Side-chain choices in an antibody Fv against a Xanthomonas AP2 domain-containing protein

Target, an AP2 domain-containing protein from Xanthomonas (possibly a single domain of it): MSDHNISKLESACVVVVRRGGVTRTKQFSYARFGGQRAALREARAWRDSMLDALPPAKRWSGPRPRPLANKRSNQPVGVSEFVGGDGRLRYSVNWVDAEGVSRVKTFSAGDAKSASPEIVRKAERTARRFRRAYEQARKAGTEFDPTQFNDWR

Starting Fv, heavy chain (HC) and light chain (LC) variable domains: VH: EVQLVQSGAEVKKPGESLKISCKGSGYTSTPYLLGWVRQMPGKGLEWMGMIIPKYNIIRYSPSFQGQVTISADKSITTAYLQWSSLKASDTAMYYCARMPGRMTKGKGGPWGQGTLVTVSS VL: DIVMTQTPLSSPVTLGQPASISCRSSQSLDYYDGNSYLSWLQQRPGQPPRLLIYKASTRASGVPDRFSGSGAGTDFTLKISRVEAEDVGVYYCMQDYDIPYTFGGGTKVEIK

Predicted starting complex, target first:
């Protein structure tokens, strides 16, 4: 619970808070903040400030687990493959948090032109595992931990 | 424990400006929510809005949006509530308080002693 | 906005007898962390509000144990087991679940 809304990456942690249709994101570099523990402390403070300051979250109205009408996608419902404006290949997963806020979890395979096939497959597989774990928690009525796949690499 | 000390009572005429203050004392190393609450004569409490001074995040109740300005000076641990043009209907007691929230694990307090603002011709 | 409905408006009580104050919210105040984000405040005559109870049932430091809070979801109760002369004043519930924070209309407790 203390790290809810916080993703721990290799060199930073990232906070994503969504409430009332507003999304705020901030990265906390381990190097800039003097280590992972210090960065997490600042990330938690910022997260809690956003949770207190943002508009009320919608009541449960998150995405339904059903296929979209998308004839070009090879991904299951709620998973997207794309290359961003920065040239990075990403697998993104839609999910809804405990507050009813729509979220996106992203697994980056790195530069689309040079990423190794192994990393690409692992990113894609991890995104699909994330989506399945989320769907299982939703069906069971249990709280979903979005950080369980943060060490996928 | 933190204490909040507010500026003294004010007697004003309609159309005048006013800035009242709320100074914190004691240890304040953690982020906090500083709220303003109005109590009209003989009436209950109304949350006007708040500031998170560490991040300069300001939020107003819809009823008070555009009616007042909330600000803070972190260097002297002081928050402010300001009107550009007072109305007779602004006559009330104004409290500052450390508000509860996720960052306080639901615990609020303390409250300032209040600032009585009287607006009459 | 979350509407807080507080009853009774007035509670005259014989010294030494219990008092009970009810607060109902227009939506659940339960958070996924297992807590209900509701506070009870006391305002003695001529004084600022004072925190009594937070998270529905947790007494603030220095609050006598004759004050207790209970409830969850949309229904909350403040009880004073034995009313003392110093307990005269107005009591408010306040939700801190979402902005804008909102108060109940208040309950005046007085000795009859």
């Amino acid at each position: 619970m203390s790290d809810h809304n916080i993703s721990k990456l290799e060199s930073a942690c990232v906070v994503v808070v969504r409430r009332g249709g507003v999304t705020r994101t901030k990265q906390f570099s381990y190097a800039r903040f003097g280590g992972q523990r210090a960065a997490l402390r600042e990330a938690r403070a910022w997260r809690d400030s956003m949770l207190d300051a943002l508009p009320p979250a919608k009541r449960w109205s998150g995405p339904r687990p059903r296929p979209l009408a998308n004839k070009r996608s090879n991904q299951p419902v709620g998973v997207s493959e794309f290359v961003g404006g920065d040239g990075r290949l990403r697998y993104s997963v839609n999910w809804v948090d405990a507050e009813g806020v729509s979220r996106v979890k992203t697994f980056s395979a790195g530069d689309a032109k040079s990423a190794s096939p192994e990393i690409v497959r692992k990113a894609e597989r991890t995104a699909r595992r994330f989506r399945r774990a989320y769907e299982q928690a939703r069906k069971a009525g249990t709280e979903f931990d979005p950080t369980q796949f943060n060490d996928w690499r | 424990e933190v204490q909040l000390v507010q500026s003294g009572a004010e007697v004003k005429k309609p159309g005048e400006s006013l800035k009242i203050s709320c100074k914190g004392s004691g240890y304040t190393s953690t982020p906090y929510l500083l709220g303003w609450v109005r109590q009209m004569p003989g009436k209950g409490l109304e949350w006007m809005g708040m500031i998170i001074p560490k991040y300069n995040i300001i939020r107003y109740s819809p009823s008070f949006q555009g009616q007042v300005t909330i600000s803070a000076d972190k260097s002297i641990t002081t928050a402010y509530l300001q009107w550009s043009s007072l109305k007779a209907s602004d006559t009330a007691m104004y409290y500052c308080a450390r508000m509860p929230g996720r960052m306080t694990k639901g615990k609020g307090g303390p409250w300032g002693q209040g600032t009585l603002v009287t607006v009459s011709s | 906005d979350i509407v807080m409905t507080q009853t009774p408006l007035s509670s005259p009580v014989t010294l030494g007898q219990p008092a009970s104050i009810s607060c109902r919210s227009s939506q659940s105040l339960d958070y996924y962390d297992g807590n209900s984000y509701l506070s009870w405040l006391q305002q003695r005559p001529g004084q600022p509000p004072r925190l009594l109870i937070y998270k529905a049932s947790t007494r603030a430091s220095g609050v006598p144990d004759r004050f207790s809070g209970s409830g969850a979801g949309t229904d909350f109760t403040l009880k004073i087991s034995r009313v003392e002369a110093e307990d005269v004043g107005v009591y408010y519930c306040m939700q801190d679940y979402d902005i804008p924070y909102t108060f109940g209309g208040g309950t005046k407790v007085e000795i009859k």

The site centers on a target helix bearing E42, A45, W46 and D48 through A53, and continues into the loop at P56. Binder residues always carry HC or LC; all others belong to the target. Numbering runs sequentially along each chain, with no antibody scheme.

In the starting design, HC P31 of CDR-H1 rests on A45. CDR-H2 lies along the helix, from a salt bridge between HC K54 and E42 to a hydrogen bond between HC R59 and the A53 backbone. In CDR-H3, HC R102 and HC M103 gather around D48 and D52. LC Y32 meets M1 and H4, while LC D98 pairs with R19 and touches P56.

Every structure and every effect on binding described here is computed, not measured. Each variant is made from the best design so far, the incumbent, and compared with it.

1. HC Y55F. Predicted affinity rises sharply. The CDR-H2 tyrosine lies against W46 and S49 and hydrogen bonds to the W46 backbone. Phenylalanine gives up that bond, keeps both packing partners and adds A45. The pose shifts, bringing LC Y31 and LC Y97 onto P56, while HC R102 loses its packing against D48 and D52. A ring with no hydroxyl to satisfy may be freer to settle against the helix. This variant becomes the incumbent.

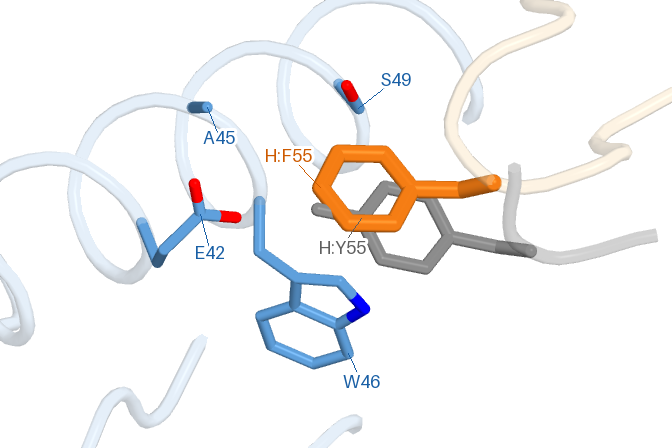
HC Y55F, with the old side chain in gray, the new one in orange, and target E42, A45, W46 and S49 in blue. In every panel, a dashed line is a polar contact in that particular model; a bond that most other predictions lack is treated as absent in the text.

2. HC R59W. Computed binding goes down steeply. The arginine, in CDR-H2, hydrogen bonds to the backbone of A53 at the end of the helix. With tryptophan, the Fv cannot be placed reliably on the target, so there are no new contacts to interpret. A rigid indole is plausibly a poor stand-in for a long, flexible hydrogen bond donor. Arginine stays.

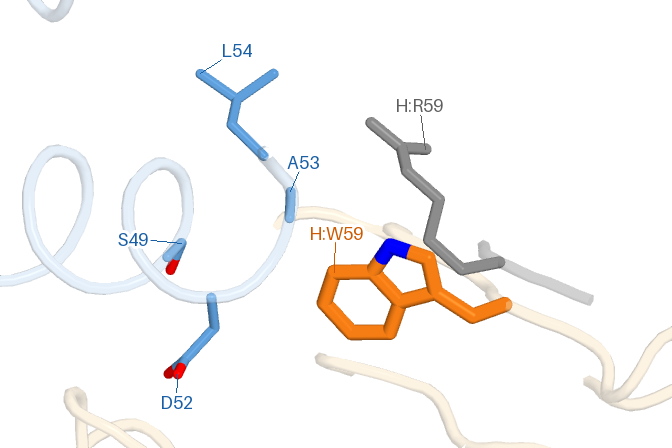
HC R59W beside target S49, D52, A53 and L54.

3. HC K54H. This variant comes out behind in the prediction. The CDR-H2 lysine forms a salt bridge with E42 and leans on A45; histidine makes only a hydrogen bond to E42. As the pose moves, HC F55 and HC R102 gain packing on the helix, but LC Y31 and LC Y97 leave P56, and LC Y32 loses a contact with E143. Shorter and mostly neutral, histidine is probably a weaker partner for the glutamate. The incumbent stands.

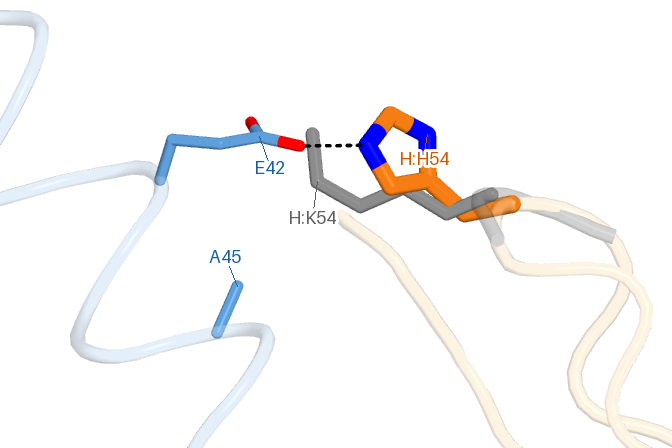
HC K54H with target E42 and A45.

4. HC P31I. Predicted affinity is much lower. Proline in CDR-H1 sits against A45, whereas isoleucine finds no lasting contact. The Fv repositions, taking LC Y31 off P56 and putting HC R102 against D48 and L51, but also near the like charge of R19. Proline's compact ring and restricted backbone may shape the loop to meet the small alanine, so it is not enough simply to be hydrophobic. The substitution is dropped.

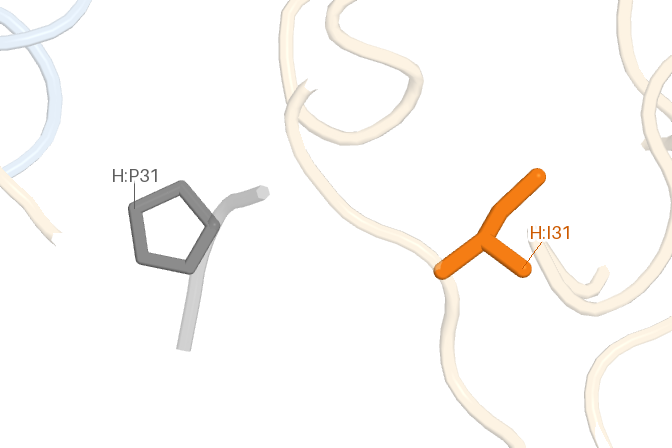
HC P31I, with the old binder overlaid on the new pose and no target residue near enough to draw.

5. HC R59Y. The variant comes out far behind in the prediction. As with tryptophan, no dependable model of the complex emerges once the arginine that bonds to the A53 backbone is replaced. Two aromatic residues giving the same result suggest that this position needs arginine's reach, charge or bonding geometry, though they do not tell us which. The incumbent keeps HC R59.

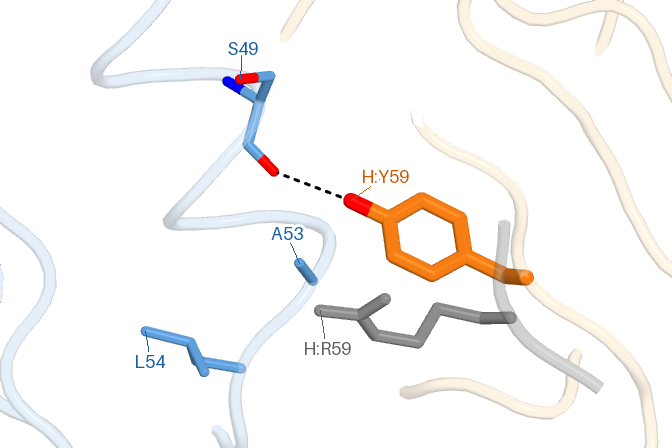
HC R59Y near target S49, A53 and L54.

6. HC F55V. Predicted affinity falls. Phenylalanine covers A45, W46 and S49; valine holds W46 and S49 but trades A45 for target M50. In the altered pose, HC P31 also loses A45, while HC I52 and HC I57 reach A53 and HC K54 reaches S49. The small branched side chain seems to let CDR-H2 slip along the helix, and the added contacts do not compensate. Phenylalanine is retained.

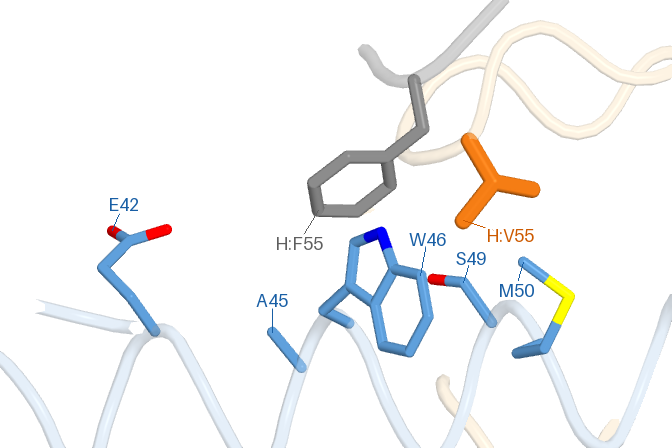
HC F55V among target E42, A45, W46, S49 and M50.

7. LC Y31V. Computed binding goes down. This CDR-L1 tyrosine rests on P56, and valine makes no persistent contact with the target. Aromatic rings often stack well against proline, and valine is probably too short to take over that role. New packing by HC R102 on L51 and D52, and by LC I99 on A53, does not make up the difference. Tyrosine stays.

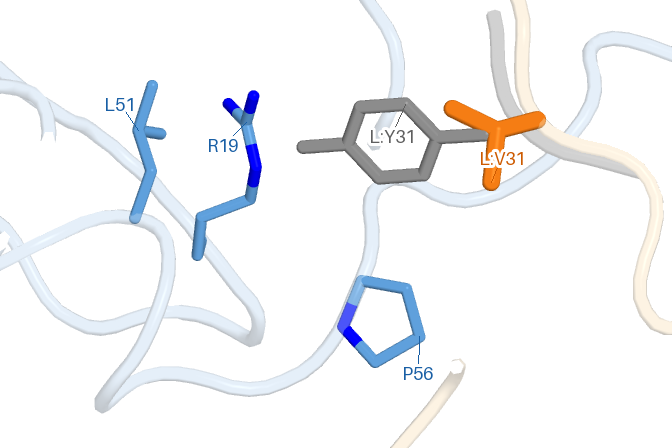
LC Y31V with target R19, L51 and P56.

8. LC D30I. Predicted affinity is about the same. The CDR-L1 aspartate only grazes target R59, and isoleucine has no stable partner; elsewhere, HC R102 picks up packing against D52. Exchanging a charge for a hydrophobic group to so little effect suggests that this peripheral position contributes little. The substitution is not carried forward.

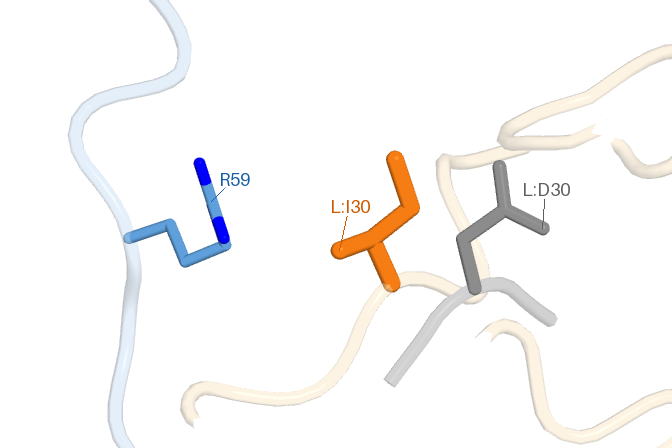
LC D30I next to target R59.

9. HC M50K. Predicted affinity is lower. The CDR-H2 methionine makes only glancing contact with D52. Lysine adds a hydrogen bond to the D52 backbone, but HC L33 loses its packing on that same residue. One possible explanation is that removing water from a charged amine costs more than a backbone hydrogen bond repays. The incumbent is unchanged.

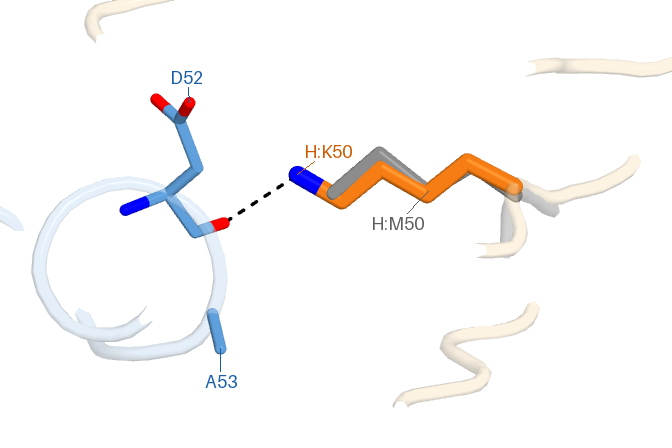
HC M50K beside target D52 and A53.

10. LC D98N. The substitution comes out behind in the prediction. Both side chains touch P56 from CDR-L3, and asparagine also hydrogen bonds to R19. The pose changes, however: HC P31 leaves A45, and LC Y31 and LC Y97 leave P56. These losses may outweigh the new bond and the fresh contacts with D48, H4 and A53. The negative charge could also be useful near R19. Aspartate is kept.

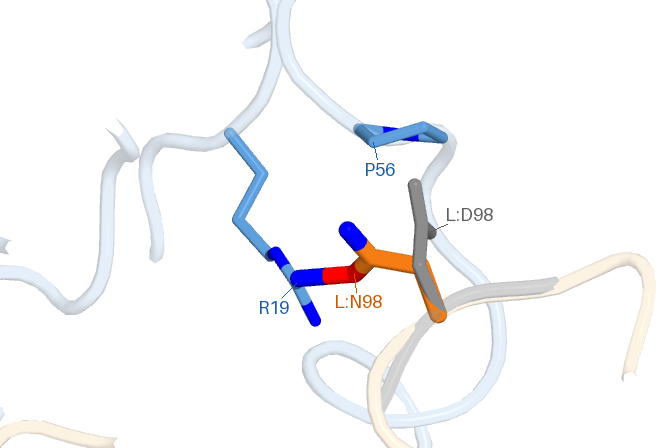
LC D98N with target R19 and P56, the old binder superimposed on the new pose.

11. HC F55W. Predicted affinity falls a long way. Tryptophan still lies against A45 and W46, but a hydrogen bond replaces the packing on S49. The Fv shifts, drawing LC Y31 and LC Y97 off P56 and bringing HC R59 close to the positive charge of R24. Together with tyrosine and valine, this points to a spot suited to a plain ring, with little tolerance for added bulk or polarity. HC F55 remains.

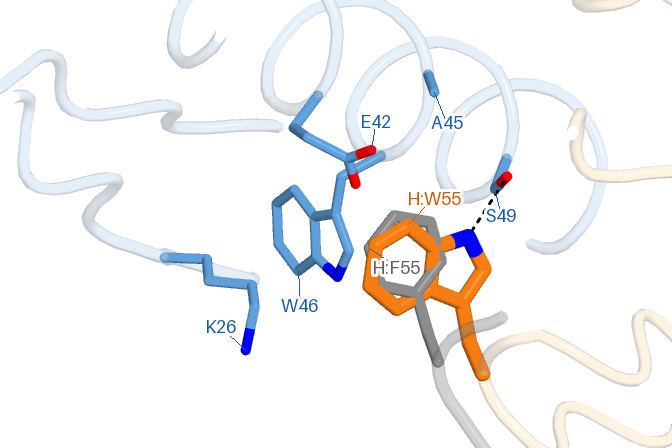
HC F55W among target K26, E42, A45, W46 and S49.

12. LC G34A. Computed binding is essentially unchanged. Neither glycine nor alanine at this CDR-L1 position makes sustained contact with the target. The loop apparently accommodates a methyl group without gaining anything from it, and the incumbent keeps its glycine.

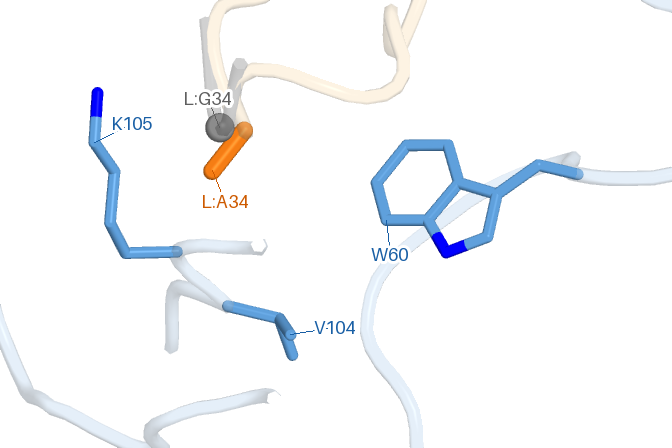
LC G34A with target W60, V104 and K105, the old binder overlaid on the new pose.

13. HC G101T. This variant comes out ahead in the prediction. Glycine in CDR-H3 hardly reaches D52, whereas threonine both packs against it and hydrogen bonds to it. HC L33 loses D52, but HC I57 gains S49, LC Y32 gains G141 and LC I99 gains A53. A small side chain with a hydroxyl likely suits the space beside the aspartate, filling it while offering a polar partner. The new incumbent is HC Y55F + HC G101T.

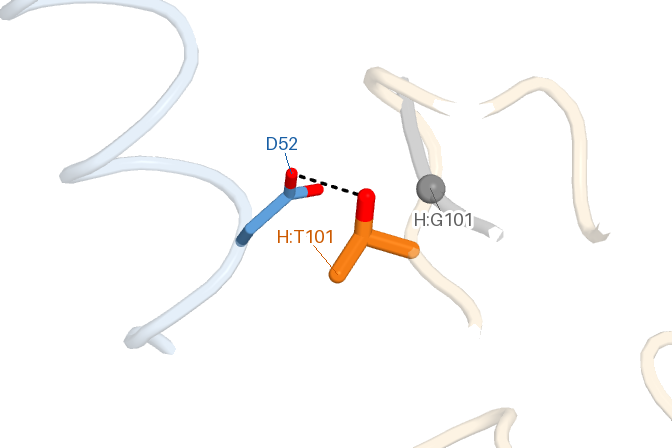
HC G101T next to target D52.

14. LC Y97R. Computed binding goes down by a wide margin. The CDR-L3 tyrosine lies on P56; arginine loses that contact and sits near R19. In the shifted pose, HC R102 also approaches R19, and both HC T101 and HC M103 lose hydrogen bonds to D52. A salt bridge from LC D98 to R19 and packing of LC I99 on L54 do not offset this. Charge repulsion and the missing ring probably both contribute. The substitution is set aside.

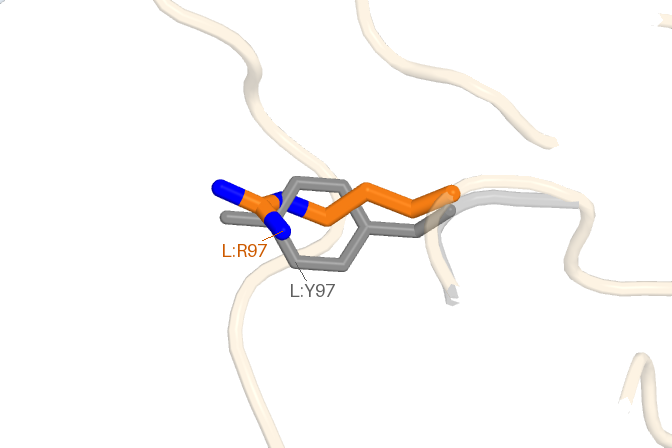
LC Y97R, with the old binder superimposed on the new pose and no target residue within drawing range.

15. HC T104I. Predicted affinity is higher. Threonine at this CDR-H3 position has no consistent partner, but isoleucine packs against D48 and S49, and its backbone hydrogen bonds to D52. Its neighbors adjust: HC R102 bonds to the L54 backbone and touches P56, HC M103 exchanges S49 for L51, and HC T101 gives up its hydrogen bond to D52. The larger nonpolar side chain appears to seat the loop more fully on the helix. The substitution joins the incumbent.

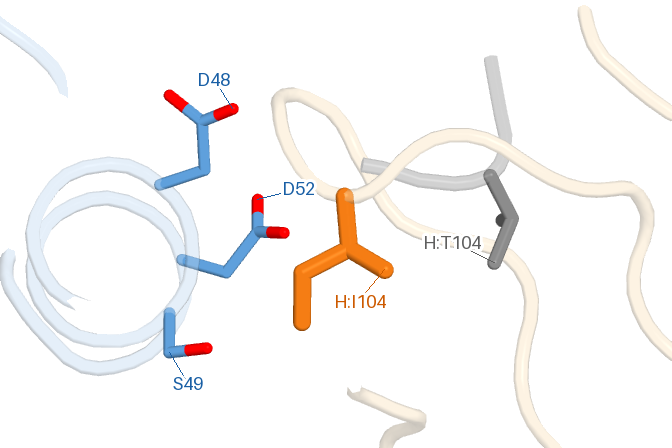
HC T104I with target D48, S49 and D52, the old binder overlaid on the new pose.

16. LC Y32L. Predicted affinity holds roughly level. In the incumbent, this CDR-L1 tyrosine contacts target A57, K58, R59, G141, T142 and E143, and hydrogen bonds to the backbones of target K58, R59 and W60. Leucine keeps only the packing on target A57, R59 and E143. The contacts do not explain why losing so much costs so little. The incumbent retains tyrosine.

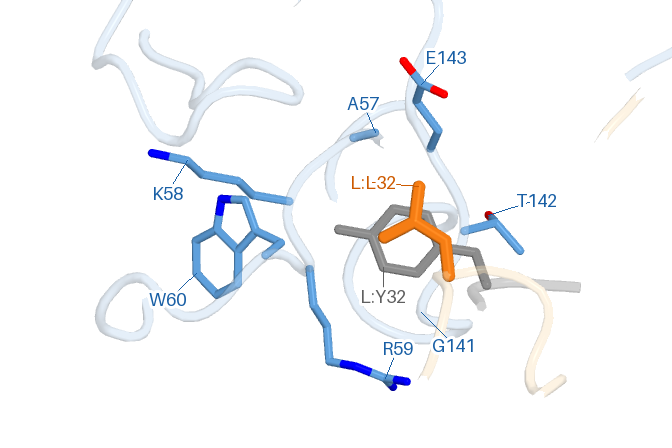
LC Y32L among target A57, K58, R59, W60, G141, T142 and E143.

The best design overall is HC Y55F + HC G101T + HC T104I, with the light chain unchanged. Its predicted affinity is far higher than that of the start, and its interface is modelled with confidence.

Final Fv: VH: EVQLVQSGAEVKKPGESLKISCKGSGYTSTPYLLGWVRQMPGKGLEWMGMIIPKFNIIRYSPSFQGQVTISADKSITTAYLQWSSLKASDTAMYYCARMPTRMIKGKGGPWGQGTLVTVSS VL: DIVMTQTPLSSPVTLGQPASISCRSSQSLDYYDGNSYLSWLQQRPGQPPRLLIYKASTRASGVPDRFSGSGAGTDFTLKISRVEAEDVGVYYCMQDYDIPYTFGGGTKVEIK

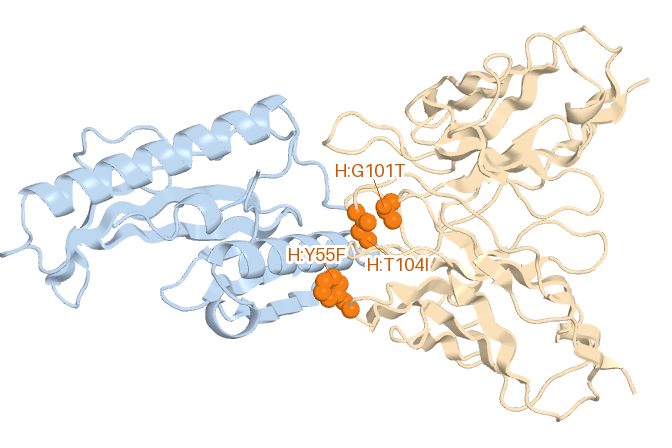
The whole final complex, with the target in pale blue, the binder in pale orange, and the side chains of HC Y55F + HC G101T + HC T104I as orange spheres.

Against this target, the predictions favor a binder that fits closely along the helix and has a polar anchor toward each end of the contact: lysine at HC 54 for E42, and arginine at HC 59 for the A53 backbone. Between them, they favor proline at HC 31 on A45 and phenylalanine at HC 55 across A45, W46 and S49. In CDR-H3 they favor threonine at HC 101 against D52 and hydrophobic isoleucine at HC 104 against D48 and S49, with the backbone of HC 102 to 104 hydrogen bonding to D52. Beyond the helix, P56 is best met by the aromatic rings of LC Y31 and LC Y97, with aspartate at LC 98.

The predictions disfavor tryptophan or tyrosine at HC 59, a smaller, bulkier or more polar residue at HC 55, isoleucine at HC 31 and histidine at HC 54. They also argue against adding positive charge at HC 50 or LC 97, or neutralizing LC D98. LC 30, LC 32 and LC 34 each tolerate the one substitution tried. An added hydrogen bond is no assurance of higher predicted affinity, particularly when it comes at the expense of packing on A45, D52 or P56.